# Side-chain substitutions in a minibinder interface

The target is a bacterial pyridoxamine 5'-phosphate oxidase N-terminal domain-containing protein.

Target sequence: MAKVETQLSKELAGVLQGQTVVFLSAVEPESKQIYSTALSWVYAIDERTIRFAIDSKSDFVKIIDQDPRVVLNFIGLETSYSISGEAAVKVRKTEELTLKMALIEVKVKELRDIMFYGGKIVQEPAFVKTYKPELVKQLDDEIRGALH

Starting minibinder sequence: STPAERRRARQRAQRRRLRQFLRELFPELADEIDAEADLADADERRAVAAGDDEWDGDLLSDHASELFERHGYRI

The predicted pose of the binder on its target:
């Protein structure tokens, strides 16, 4: 069984600074359906606090309102992590950014190295956004500013 | 100004930023984007005339989401 931590190390917080693909999962409480999506605008604010942005009309906004439990999964530091936490919608719809985003804060409850026994990540995923670099920077800067 | 007037001003500023962003991202769709921005402006005028202080100003943002989906963008 993986060791359970309750806060991020400085190294792991450095993995969560907008450069890592993070998978968000939550349970819709009425149907019990598990929903998952991939995020890029995910920032560790401190050792117990993670913030992310999603479309203000995302189903996750309503799901989180009804049941705040979320899981965040990502690959980093040559391994794979799962963070269980409680999410809260801090801003439902931004009015000062280019896009209307929801800003959500997660309080970390459990952090686990979930890599299978005897496994090690030898090449970590990277991503690029495929539209004009100036427009990518515009959105990234706006959203990073709003989350901090 | 009133809180509703200040919120509408923020909505107009955001709509202008979004229109510019969409025109730069999809220059070939400038007419479509401009038409949708004009509809959003008209929707604001309707809301003001009706005294609808709960008006949300989402038309251009909804169109942006549709354009992103149509072109396979994850923004």
């Amino acid at each position: 069984m993986a060791k359970v931590e309750t806060q991020l190390s400085k190294e792991l917080a450095g993995v969560l600074q907008g450069q890592t693909v993070v998978f968000l999962s939550a349970v819709e409480p009425e149907s019990k359906q598990i929903y998952s999506t991939a995020l890029s605008w995910v920032y560790a604010i401190d050792e117990r606090t993670i913030r992310f942005a999603i479309d203000s009309k995302s189903d996750f906004v309503k799901i989180i309102d009804q049941d705040p439990r979320v899981v965040l999964n990502f690959i980093g530091l040559e391994t794979s992590y799962s963070i269980s936490g409680e999410a809260a919608v801090k801003v439902r719809k931004t009015e000062e950014l280019t896009l209307k985003m929801a800003l959500i804060e997660v309080k970390v409850k459990e952090l686990r190295d979930i890599m299978f026994y005897g496994g090690k990540i030898v090449q970590e995923p990277a991503f690029v956004k495929t539209y004009k670099p100036e427009l990518v920077k515009q959105l990234d800067d706006e959203i990073r500013g709003a989350l901090h | 100004s009133t809180p509703a007037e200040r919120r509408r001003a923020r909505q107009r500023a955001q709509r202008r930023r979004l229109r510019q962003f969409l025109r730069e991202l999809f220059p070939e769709l400038a007419d479509e984007i401009d038409a949708e921005a004009d509809l959003a402006d008209a929707d604001e005028r309707r809301a003001v005339a009706a005294g609808d202080d709960e008006w949300d100003g989402d038309l251009l943002s909804d169109h942006a989401s549709e354009l992103f989906e149509r072109h396979g963008y994850r923004i």

All structures and changes in binding are computed predictions, and none has been confirmed by measurement.

## Around the target's 93–100 loop

When R10H/D62E/I75W is introduced into the binder, the predicted complex is far weaker. In the starting design, R10 and D62 form salt bridges with target E95 and K57, respectively, and I75 rests on target W41, L99 and Y131. The mutant cannot be placed reliably, so contacts do not reveal which substitution is responsible. The starting design remains the current lead.

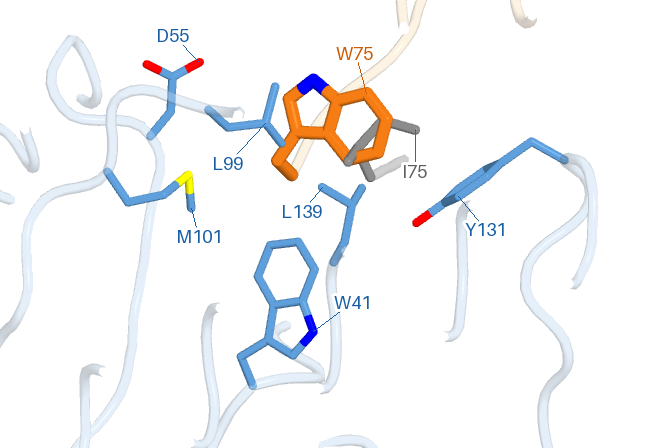
I75W near target W41, L99 and Y131, with the old side chain gray, the new one orange and target residues blue. These views use one predicted model apiece and draw its polar contacts as dashes; the text counts only contacts that most of the models share.

Mutant Q14R/E54D/S61D has lower predicted affinity and is set aside. In helix 1, Q14 hydrogen-bonds to the target backbone at T94, L97 and L99. Arginine bonds to the backbone of target T98 instead and brings positive charge near target K100, while binder R10 and Q11 lose polar contacts. These costs may outweigh D61's new salt bridge to target K100. Position 54 makes no lasting contact.

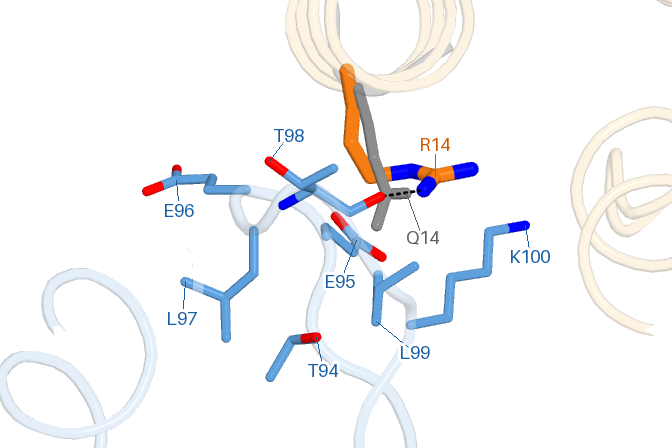
Q14R beside target residues T94 to K100.

Under F68L, the modelled interaction is disfavoured, so F68 stays. This helix 3 ring lies against target L99, which the smaller leucine apparently cannot reach.

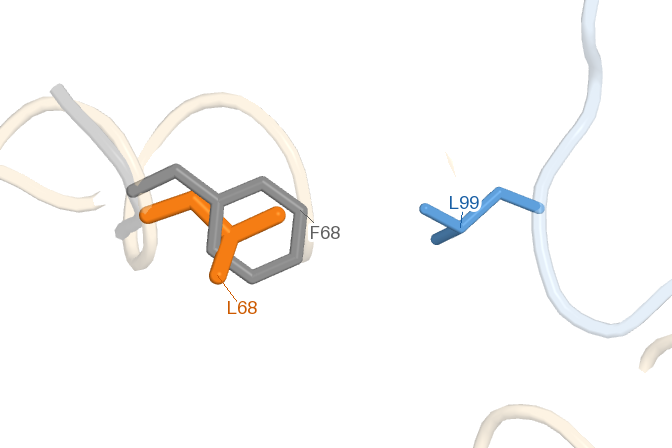
F68L beside target L99.

## The end of helix 1

Predicted binding with E24R/F26L/D56E improves, and this mutant becomes the current lead. R24 adds a salt bridge to target E134. E56 keeps the bridge to target K93 but loses a backbone hydrogen bond to target K100. Neither residue at loop position 26 touches the target steadily. This comparison alone cannot apportion the gain.

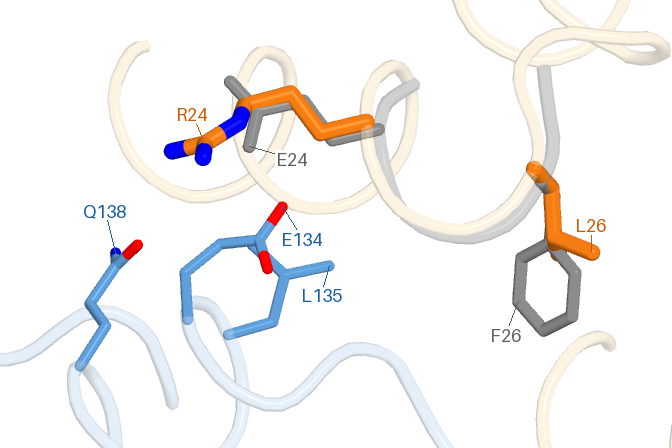
E24R and F26L with target E134, L135 and Q138.

According to the prediction, L25M binds far worse than the current lead, and it is dropped. L25 nestles against target Y131 and L135, whereas the mutant has no dependable bound structure. Branched leucine may fit this surface better than the longer, more flexible methionine.

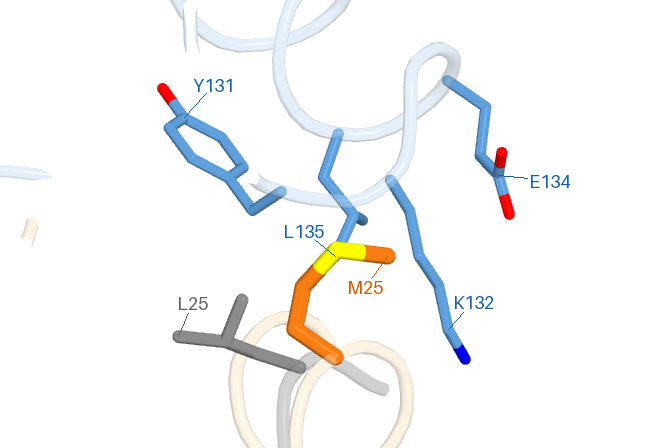
L25M, overlaid on the earlier design's pose, near target Y131 and L135.

When R24Q is introduced, the predicted complex is about as tight, and the current lead is unchanged. Glutamine gives up the salt bridge to target E134 but preserves the backbone hydrogen bond to target K132 and the packing against target L135. The bridge may matter little, or new contacts between binder R17 and target E96 may compensate.

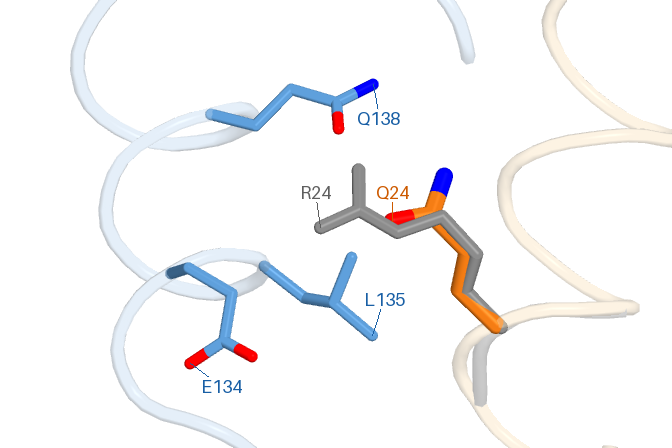
R24Q with target E134, L135 and Q138.

## The charged patch and its nonpolar neighbours

Mutant R10L/D58N/F68Y/I75F has far lower predicted affinity and is discarded. R10 loses its salt bridge to target E95, and D58, in helix 3, loses those to target K57, K93 and K100. Y68 no longer packs against target L99. F75 spreads over more of the target's nonpolar surface, but seemingly cannot offset these losses.

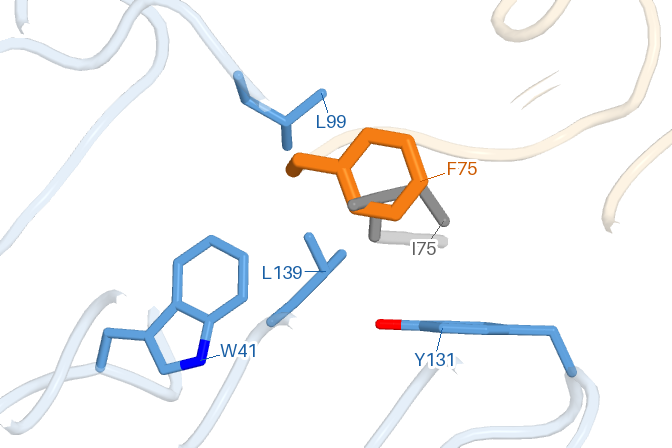
I75F among target W41, L99, Y131 and L139.

Under Q11L, the modelled interaction is favoured, and the mutant becomes the current lead. This helix 1 position trades hydrogen bonds with target E95 and K100 for packing against E95. Binder R7 also settles against E95 and no longer sits near the like charge of target K93, while binder E56 regains its backbone bond to target K100. The benefit may therefore lie partly in how the neighbours adjust.

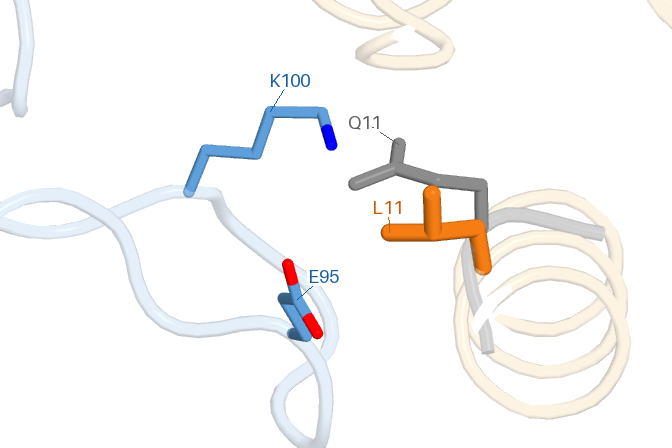
Q11L with target E95 and K100.

## The surface around target Y131 and L135

Predicted binding with F21H/R24E/R74L worsens sharply, and the mutant is not kept. F21 lies against target T98, L135 and L139, R24 contacts target K132 and L135, and R74 only grazes target T37. Polar histidine on a largely nonpolar surface is a plausible cause, but no reliable complex is available to check this.

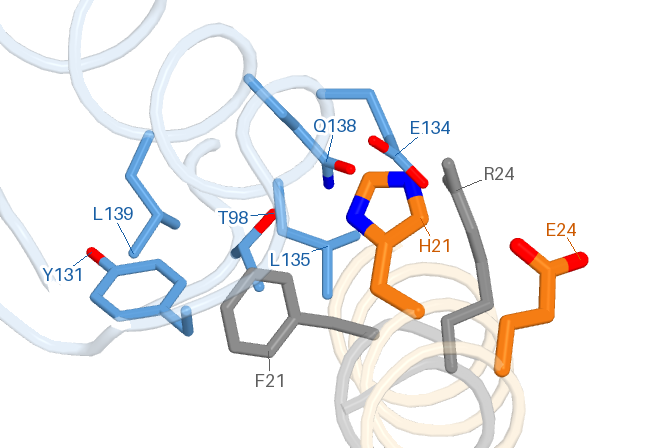
F21H and R24E, overlaid on the earlier design's pose, near target T98, E134, L135 and L139.

According to the prediction, L26F binds far worse than the current lead, so leucine stays. Phenylalanine gains packing against target K132 and L135 where leucine has no steady contact, so the contacts do not explain the loss. This reversal does suggest that F26L contributes to the earlier gain.

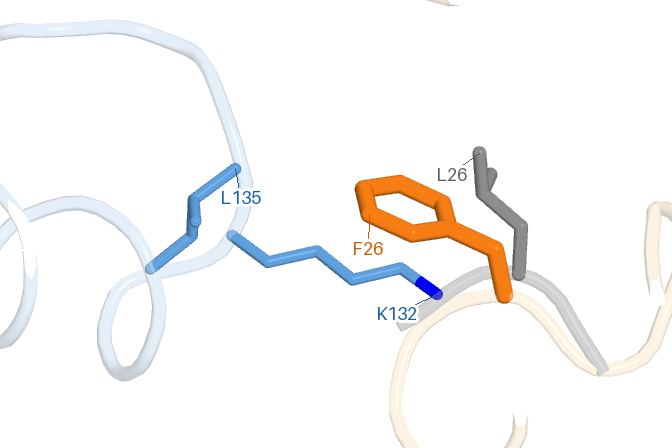
L26F near target K132 and L135, with the old binder overlaid on the new pose.

When R24Q/E56D/Y73I/I75P is introduced, the predicted complex is tighter, and this mutant becomes the current lead. Each position keeps its partners: Q24 meets target K132 and L135, D56 target K93 and K100, I73 target Y131, and P75 target L99. The contacts thus offer no clear explanation. R24Q alone is roughly neutral in an earlier background, which hints that the loop substitutions matter more.

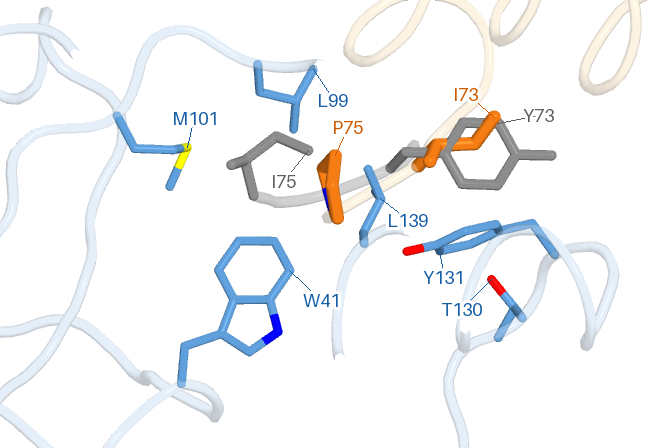
I75P and Y73I near target W41, L99 and Y131.

## The target's loop backbone and flanking side chains

Mutant R10I/Q14R/S61D/D62N has lower predicted affinity and is set aside. I10 forfeits salt bridges to target E95 and E96, and N62 reduces the bridge to target K57 to a hydrogen bond. R14 again abandons the backbone of target T94 and L97 and approaches the like charge of target K100. D61 pairs with that lysine, apparently without making up the difference.

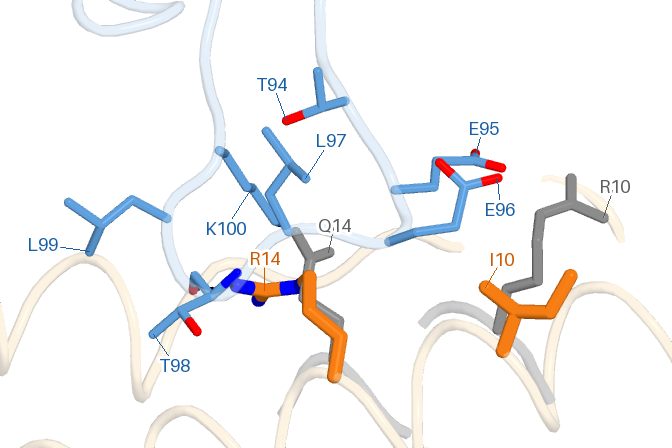
Q14R and R10I beside target residues T94 to K100.

Under Q14Y, the modelled interaction is strongly disfavoured, so glutamine is retained. Q14 hydrogen-bonds to target K100 and the backbone of target T94 and L97. The mutant finds no convincing placement, probably because a bulky ring cannot reproduce the amide's bonding geometry.

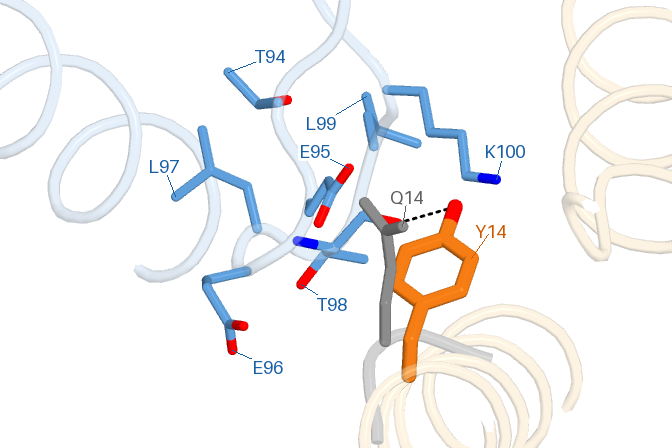
Q14Y beside target residues T94 to K100.

Predicted binding with Q14D/L18F/P75Y worsens greatly, and the current lead stands. The shorter D14 bonds only to the backbone of target E96, and binder R7 and L11 lose contact with target E95. F18 gains packing against target T98, and Y75 reaches target W41, D55 and M101, but these additions appear insufficient.

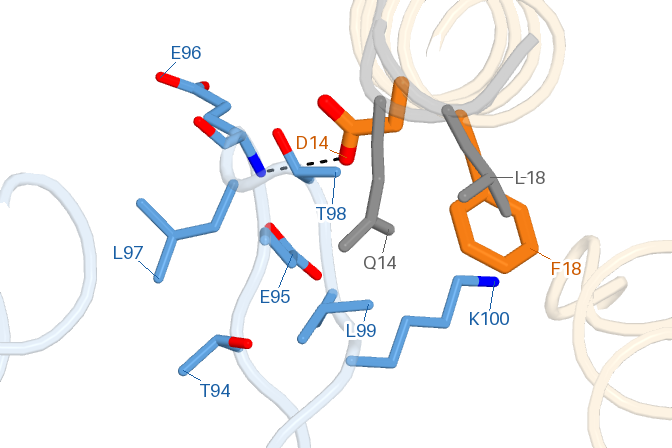
Q14D and L18F beside target residues T94 to K100.

According to the prediction, D58L binds far worse than the current lead, and it is rejected. D58 forms salt bridges with target K57, K93 and K100. No trustworthy complex emerges with leucine, presumably because it cannot balance this cluster of positive charge.

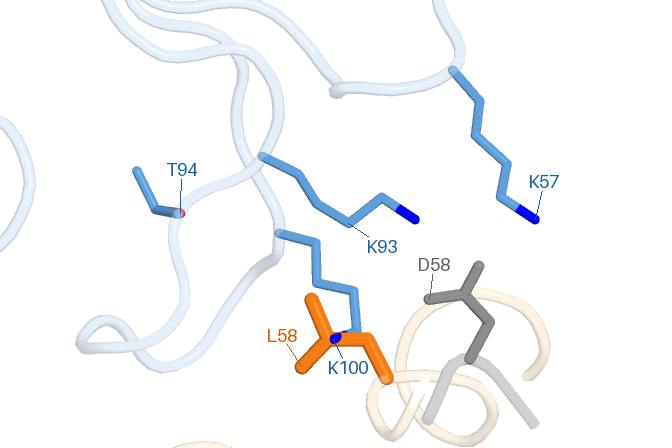
D58L, overlaid on the earlier design's pose, among target K57, K93 and K100.

When L18V/L25R/D56N/F68Y is introduced, the predicted complex is far weaker, and the mutant is dropped. Its bound structure is uncertain. R25 would put charge against target Y131 and L135, N56 cannot form the salt bridge to target K93, and Y68 adds a hydroxyl to the ring that meets target L99. Any of these could contribute, as could shortening L18, although it only brushes the target.

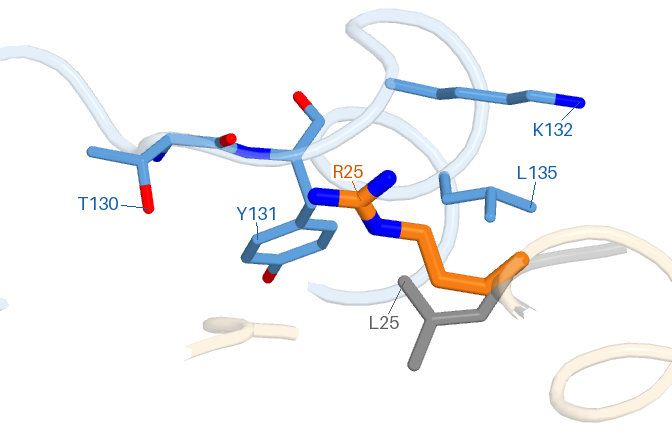
L25R, overlaid on the earlier design's pose, near target Y131 and L135.

## The interface as a whole

The best design carries Q11L/E24Q/F26L/Y73I/I75P and is predicted to bind far better than the starting design.

Its sequence: STPAERRRARLRAQRRRLRQFLRQLLPELADEIDAEADLADADERRAVAAGDDEWDGDLLSDHASELFERHGIRP

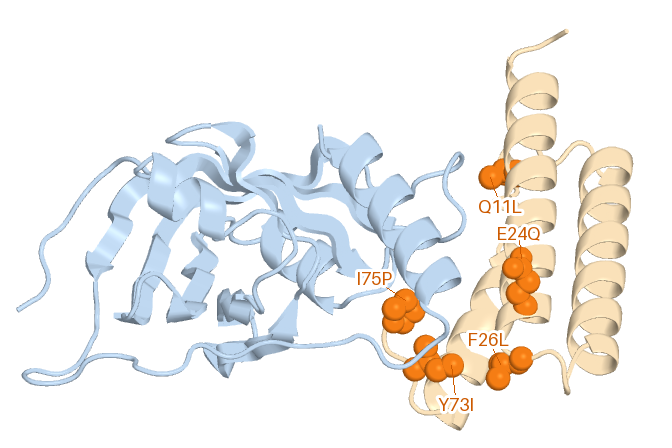
The whole final complex, with the target pale blue, the binder pale orange and side chains that differ from the start as orange spheres.

Along the target's 93–100 loop, the predictions favor glutamine at binder position 14 to bond with the backbone, and aspartate at 58 to meet the lysines. Binder D56 and D62 extend that acidic patch, while R7 and R10 pair with the target's glutamates. Leucine is preferred to glutamine at binder position 11.

On the nonpolar surface formed by target L99, Y131, L135 and L139, the predictions favor binder L25 and F68, and probably F21. Binder I73 and P75 suit this surface too, though they are tested only in combination. Position 24 accepts arginine or glutamine, and position 26 does better with leucine than phenylalanine.

The predictions argue against charged or aromatic residues at binder position 14, removing the charge at 58, replacing L25 with methionine or arginine, and shrinking F68.